# Substitutions in a minibinder against a Leptospira SnoaL-like domain-containing protein

The binder covered a surface of the Leptospira SnoaL-like domain-containing protein formed by two helical segments, neighboring loops and a stretch of strand. This surface mixed aromatic and aliphatic side chains with glycines and polar residues. The 68-residue minibinder lay across it with two helices.

Target sequence: MEKTRSSAEVVKDFFNAFGNGDFEGILRLFDEEASIVAVRNDFDRSGLYGTYKGKDGLQKFLSNLGSHFDTKSFSVDSVIGEGDVAFANGSFVHKLKNTGNLFNSDWALKCIVRDNRILGYHFYEDSAAFEKANVSSEGR

Starting binder sequence: EIEKIERRLKRMERRLKILKKAVEDGAAAGDDSVDANYNVFMYDQLLFARDKLKVKLAAVKAEHGLPN

Predicted starting complex, target first:
Amino acid sequence: MEKTRSSAEVVKDFFNAFGNGDFEGILRLFDEEASIVAVRNDFDRSGLYGTYKGKDGLQKFLSNLGSHFDTKSFSVDSVIGEGDVAFANGSFVHKLKNTGNLFNSDWALKCIVRDNRILGYHFYEDSAAFEKANVSSEGR
Amino acid sequence: EIEKIERRLKRMERRLKILKKAVEDGAAAGDDSVDANYNVFMYDQLLFARDKLKVKLAAVKAEHGLPN
């Protein structure tokens, strides 16, 4: 029997799946028509910030993180929810593969959850810190 | 609580071994596909989760007066 899970429980399941090694389960947590916004709606020159759609979009978004960053730390501090809406926050440190610079940021996440699946996902971070880390000192 | 954490660490180590091979094989092949970069991301996340859980285990053992 399938239980209705709270919006916060679904978002916790998403973050916990990484530590459980359930990589297929991560994709199943998202609706086929989910909207995944990395910071801003339109893709920027980095190709990282923008809107991704559905399970394929989630995989592409996470793939872009893997191609750009060596993750040094990632923490989830809080996850709260009310109705269909959940919020989470935390911090991370990434090392950019192309520059070798560290990108340190707090982050926040807003999700819209329906039918035990994430339909909306908006990840916020310090884009100025990313821009600074993504500038080669050589090419000033 | 200790036994539960230790079982979870054992599962994580098995998954990390498989994923590490996938990442190494992709790197050796020069594979820059979505799947290859997804594996890289997932490996990094599981590795951090494993290291964090090791720290938690050590803290719980210390609380119960157990040796490391």

Nothing was measured: the structures were computed, and every effect on binding was a judgement about a predicted interface. Each mutant was compared with the parent sequence, meaning the best design at that point. All substitutions were in the binder.

## Mutant 1: p.Gln45Phe

Binder Gln45, in the second helix, rested against target Phe18. With phenylalanine in its place, the mutant underperformed in silico by a wide margin and was set aside. No reliable binding pose emerged. Although an aromatic partner could suit target Phe18, the ring may have lacked room in these surroundings.

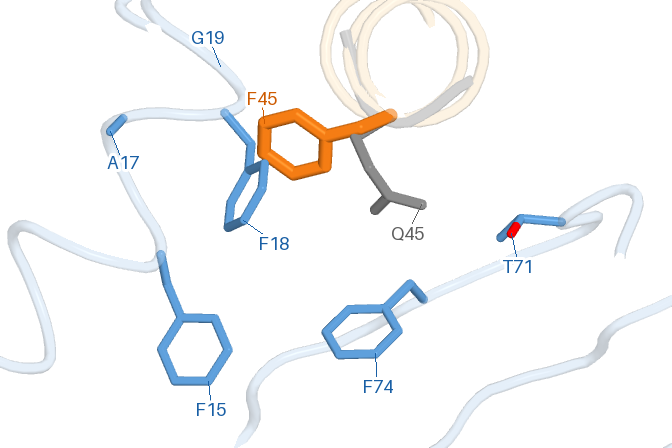
The p.Gln45Phe mutant laid onto the parent pose near target Phe18, Thr71 and Phe74, with the old side chain gray, the new one orange and target residues blue. Throughout, dashed lines are the polar contacts of just the one model drawn; the discussion ignores those that don't recur across predictions.

## Mutant 2: p.Leu19Phe and p.Gln45Phe

The same substitution at binder Gln45, beside target Phe18, was paired with enlargement of first-helix Leu19, which touched target Phe23. The pair came out far behind in the prediction. The binder again could not be placed with confidence, so the second ring offered no rescue.

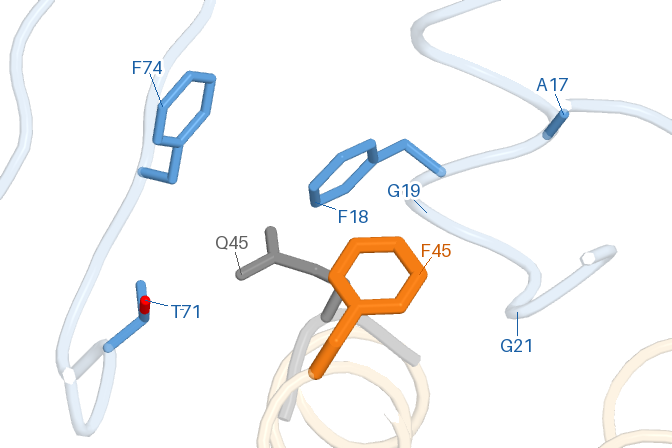
Position of p.Gln45Phe near target Phe18, Gly19, Thr71 and Phe74.

## Mutant 3: p.Gln45Phe and p.Phe48Ile

Here the replacement of binder Gln45, the neighbor of target Phe18, accompanied a change one helical turn away at Phe48, which lay on target Ser73. This mutant outperformed the starting design in silico and became the parent sequence.

Binder Phe45 packed against target Phe18, Thr71 and Phe74, while Ile48 met target Thr71 and Ser73. Binder Asp44 and Lys52 also gained hydrogen bonds to the target backbone at Thr71 and Phe74, respectively. Since p.Gln45Phe had failed alone, the smaller isoleucine plausibly made room for the new ring and let the helix settle against the strand. Its value without Phe45 was not tested.

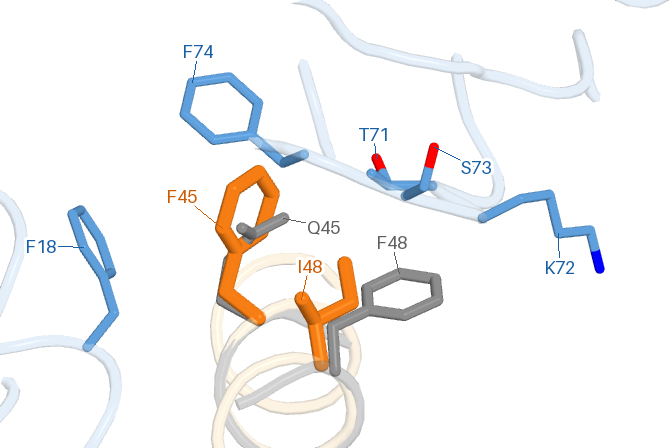
Substitutions p.Gln45Phe and p.Phe48Ile beside target Phe18, Thr71, Ser73 and Phe74.

## Mutant 4: p.Phe41Tyr

Binder Phe41, in the second helix, sat among target Phe18, Leu62 and Leu65. Adding a hydroxyl to its ring put the mutant far behind in the prediction, and the parent sequence was retained. No dependable pose was found. The hydroxyl may have crowded this hydrophobic patch or been buried without a hydrogen-bonding partner.

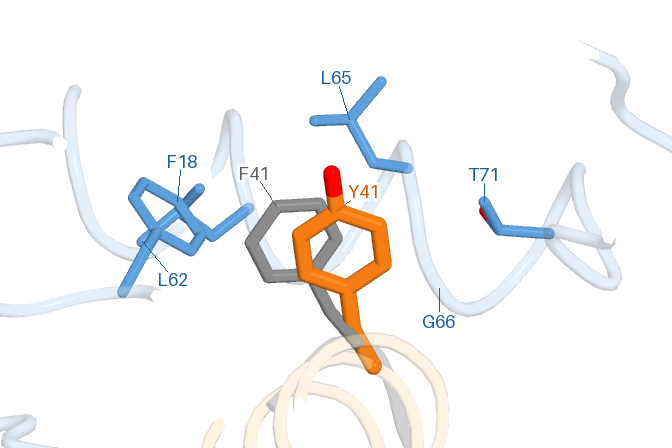
Substitution p.Phe41Tyr among target Phe18, Leu62 and Leu65.

## Mutant 5: p.Tyr38Glu and p.Met42Gly

In the second helix, binder Tyr38 contacted target Phe23, Gln59 and Leu62 and hydrogen-bonded to the Phe23 backbone. Binder Met42 touched target Phe18, Phe23 and Ile26. Replacing both caused the design to underperform severely in silico, leaving its placement uncertain. Lost hydrophobic packing, a new charge and the weak helix propensity of glycine could each have contributed.

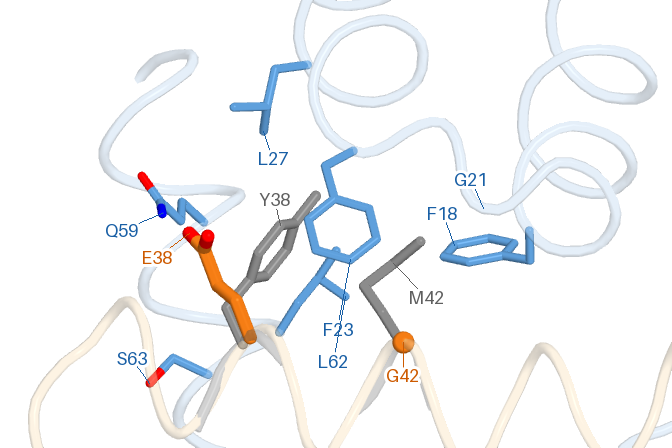
The p.Tyr38Glu and p.Met42Gly mutant laid onto the parent pose near target Phe18, Phe23, Gln59 and Leu62.

## Mutant 6: p.Leu19Phe and p.Asn37Ser

Binder Leu19 touched target Phe23, and second-helix Asn37 lay against target Ser63 and Ser67. Enlarging the first and shortening the second gave a mutant that came out far behind in the prediction. It had no convincing pose. Both mutants carrying p.Leu19Phe had fared badly, which suggested crowding, but that substitution was never examined alone.

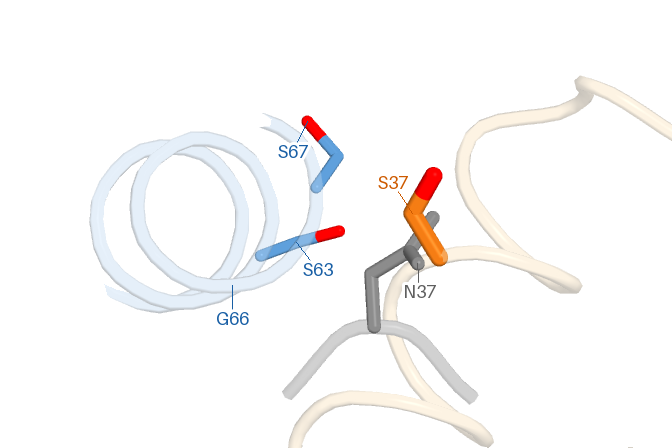
Position of p.Asn37Ser near target Ser63, Gly66 and Ser67.

## Mutant 7: p.Arg15Gln and p.Asp32Asn

From the first helix, binder Arg15 contacted target Gly21 and hydrogen-bonded to the backbone of target Asn20 and Gly21. Binder Asp32, in the connecting loop, had no consistent target partner. In silico, the double mutant greatly underperformed the parent sequence and yielded no trustworthy complex. The shorter, neutral glutamine may have failed to reach the backbone carbonyls, although an effect on the binder loop remained possible.

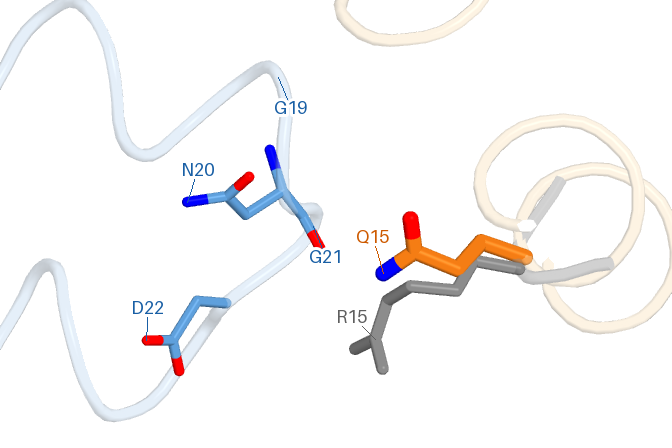
The mutant laid onto the parent pose, showing p.Arg15Gln near target Asn20 and Gly21.

## Mutant 8: p.Val34Met and p.Tyr38Phe

Early in the second helix, binder Val34 touched target Gln59 and Lys60 and made a backbone hydrogen bond to target Ser63. Binder Tyr38 lay against target Phe23, Gln59 and Leu62, bonding to the Phe23 backbone. The prediction placed the mutant far behind, with no well-defined pose. Phenylalanine lacked the hydroxyl for that bond and methionine needed more space, but their effects could not be separated.

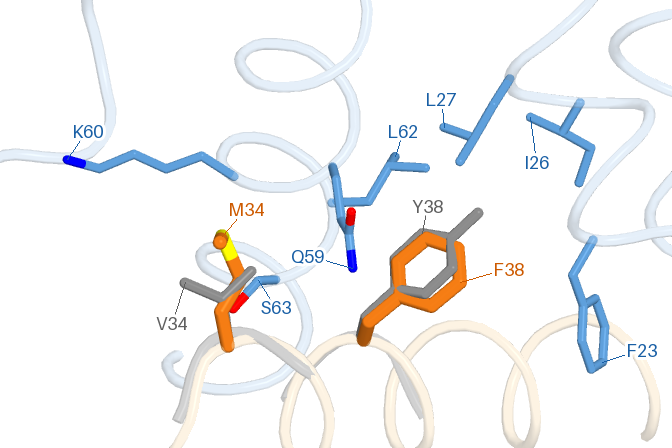
Substitutions p.Val34Met and p.Tyr38Phe near target Phe23, Gln59, Leu62 and Ser63.

## Mutant 9: p.Met42Lys and p.Ala59Glu

Binder Met42 packed against target Phe18, Phe23 and Ile26, whereas Ala59, farther along the same helix, made no regular contact. With charged residues at both positions, the mutant came out ahead in the prediction and became the parent sequence.

Binder Lys42 touched only target Phe23, and Glu59 remained off the interface. Binder Ile48 gained target Lys72, but Leu19 lost target Phe23, Val34 lost target Gln59, and Tyr38 lost its backbone hydrogen bond. These contacts did not explain the gain. Lysine could plausibly rest its aliphatic stem on the ring with its charge exposed, but neither substitution could be credited alone.

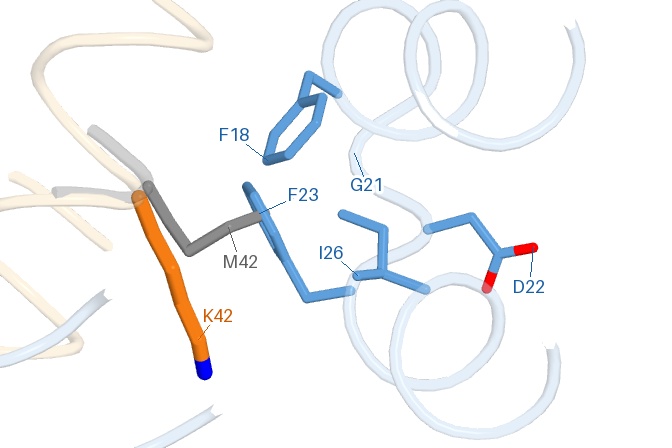
Substitution p.Met42Lys near target Phe18, Phe23 and Ile26.

## Mutant 10: p.Asp44Asn

Binder Asp44, in the second helix, hydrogen-bonded to the backbone of target Thr71 but lay close to the like-charged target Asp70. Its amide counterpart outperformed it in silico, and this mutant became the parent sequence.

Binder Asn44 bonded to the backbone of target Phe69 instead. Removing the negative charge probably relieved repulsion while preserving a polar link to the strand. The gain came despite lost hydrogen bonds from binder Arg15 to target Asn20 and from binder Asp35 to target Gln59.

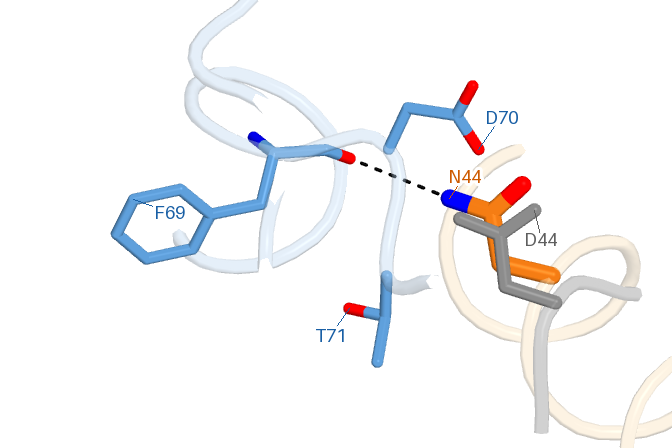
Substitution p.Asp44Asn beside target Phe69, Asp70 and Thr71.

## Mutant 11: p.Phe41Arg

Binder Phe41 now nestled among target Phe18, Phe23, Leu62 and Leu65. The arginine mutant came out about level in the prediction and was not adopted.

The pose shifted. Binder Arg41 formed a salt bridge with target Asp56, hydrogen-bonded to target Gln59 and packed on target Gln59, Ser63 and the like-charged Lys60. Binder Tyr38 gained target Phe23, Glu24 and Leu27, while Val34 and Asn37 lost their serine contacts. Unlike tyrosine earlier, arginine apparently found compensating partners outside the hydrophobic patch.

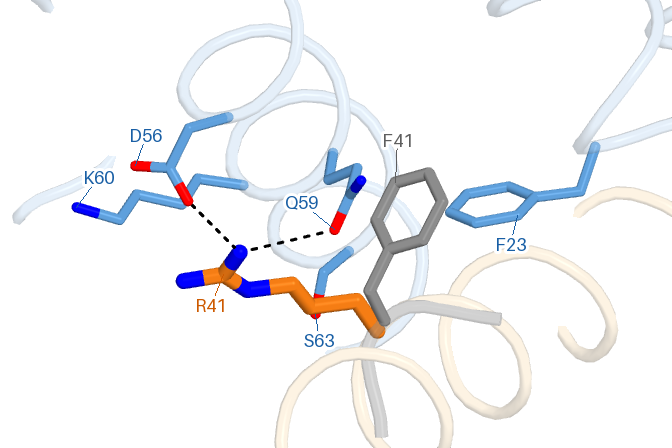
Substitution p.Phe41Arg near target Asp56, Gln59, Lys60 and Ser63, with the parent binder laid onto the new pose.

## Mutant 12: p.Arg15Glu and p.Asn44Asp

Binder Arg15 and Asn44 hydrogen-bonded to the target backbone at Gly21 and Phe69, respectively. When both were made acidic, the mutant underperformed in silico and was dropped. Binder Glu15 had no stable contact, and Asp44 again bonded to the backbone of target Thr71 while lying close to target Asp70. The loss of a hydrogen-bond donor and the return of repulsion probably both contributed.

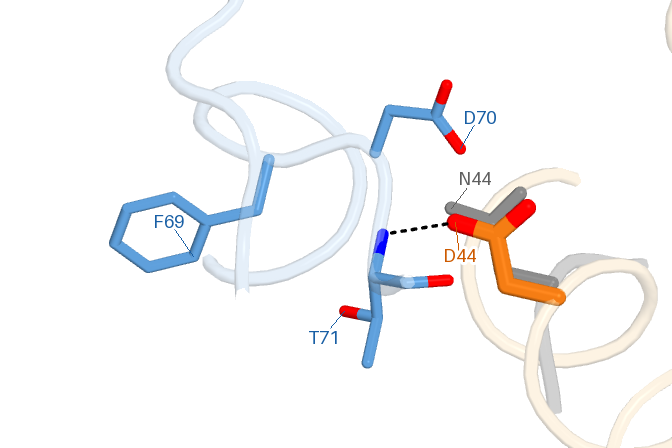
Substitution p.Asn44Asp beside target Phe69, Asp70 and Thr71.

## Mutant 13: p.Tyr38Ser and p.Asn44Lys

Binder Tyr38 covered target Gln59 and Leu62, and Asn44 bonded to the backbone of target Phe69. Their joint replacement came out far behind in the prediction, without a credible pose. Lysine might have complemented target Asp70, but any benefit could have been masked by removal of the tyrosine ring.

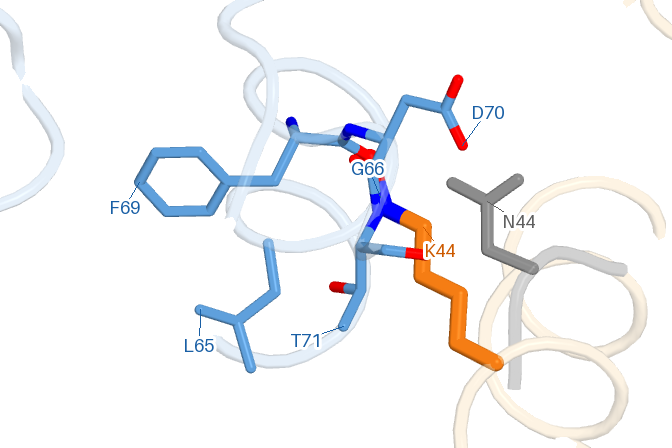
Position of p.Asn44Lys near target Phe69, Asp70 and Thr71.

## Mutant 14: p.Arg8Lys and p.Asn37Lys

First-helix binder Arg8 hydrogen-bonded to target Asn20, and binder Asn37 rested on target Ser63 and Ser67. The double lysine mutant underperformed by a large margin in silico. Both lysines kept those partners, and Lys8 added packing on target Asn20, but binder Val34 lost its backbone bond to target Ser63. These modest changes did not readily explain so large a decline.

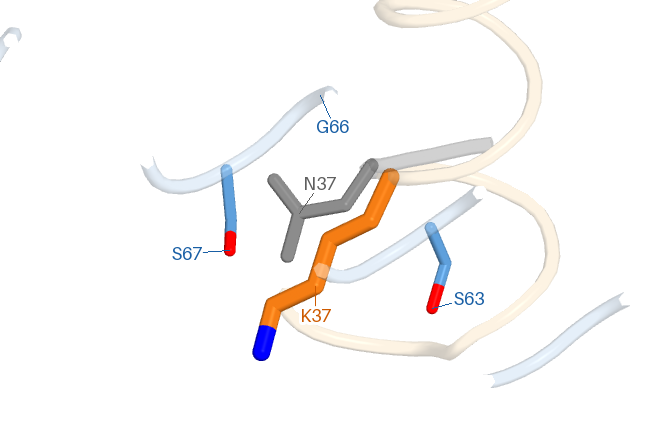
Substitution p.Asn37Lys near target Ser63, Gly66 and Ser67.

## Mutant 15: p.Val34Ser and p.Lys52Val

At opposite ends of the second helix's contact face, binder Val34 bonded through its backbone to target Ser63, and Lys52 bonded to the backbone of target Phe74. Substituting both left the mutant far behind in the prediction.

In a shifted pose, binder Ser34 made no lasting contact and Val52 only grazed target Thr71. Binder Phe41 gained target Leu27 and Gln59, and Asn44 bonded to target Ser63, but Asn37 lost both serines and Tyr38 lost target Leu62. The original residues may together have held the helix in register.

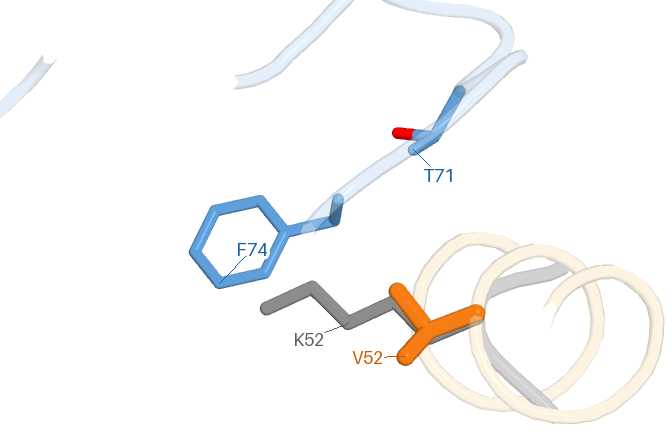
Substitution p.Lys52Val near target Thr71 and Phe74, with the parent binder laid onto the new pose.

## Mutant 16: p.Gly26Ala and p.Val55Ala

Neither binder Gly26, in the first helix, nor Val55, in the second, consistently touched the target. The mutant roughly matched the parent sequence in silico and was not adopted. Both alanines also stayed clear of the interface, which probably accounted for the neutral result.

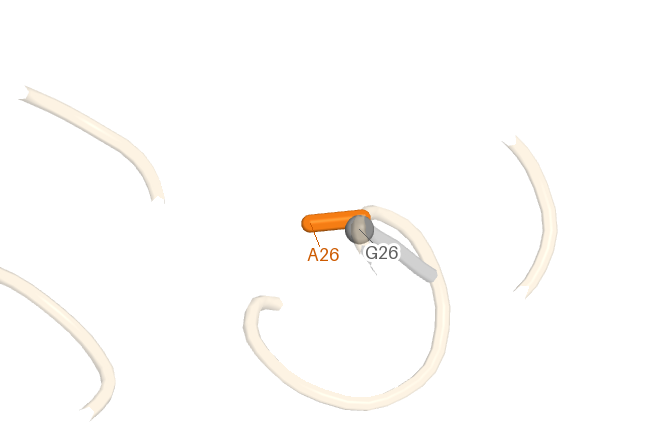
Substitution p.Gly26Ala, with no target residue close enough to be drawn.

## The resulting design

Mutant 10 was the best overall, carrying p.Met42Lys, p.Asp44Asn, p.Gln45Phe, p.Phe48Ile and p.Ala59Glu. It came out far ahead of the starting design in the prediction, with a confidently modelled interface.

Final binder sequence: EIEKIERRLKRMERRLKILKKAVEDGAAAGDDSVDANYNVFKYNFLLIARDKLKVKLAEVKAEHGLPN

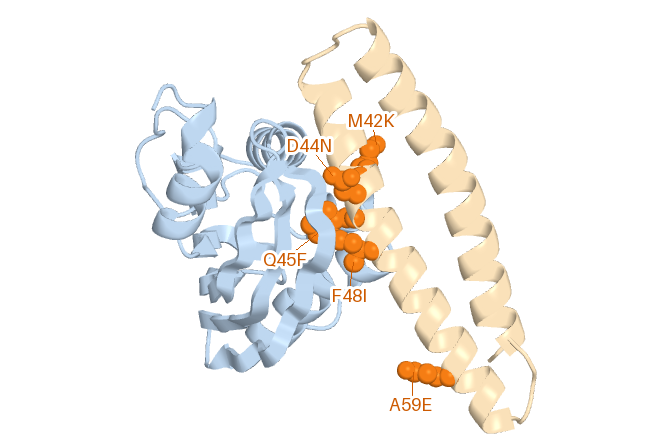
The final complex, with the target pale blue, the binder pale orange and side chains that differ from the start shown as orange spheres.

## What the predictions favored at this surface

The predictions favored a hydrophobic center on the second helix. Binder Phe41 covered target Phe18, Phe23, Leu62 and Leu65, and Phe45 extended the packing to target Thr71 and Phe74, an arrangement seen only with the smaller Ile48 alongside. Binder Tyr38 covered target Gln59 and Leu62, and position 42 accommodated lysine against target Phe23.

Around this center, they favored polar links to the target backbone: neutral binder Asn44 to Phe69, and the long, basic Arg15 and Lys52 to Gly21 and Phe74. Binder Val34 and Asn37 suited the helix around target Ser63, and Arg8 reached target Asn20. Apart from Asn44, support for these residues and for Tyr38 came only from paired substitutions.

The features to avoid were a negative charge facing target Asp70, tyrosine at binder position 41, and phenylalanines at both 45 and 48. Arginine at 41 changed the pose without improving predicted binding.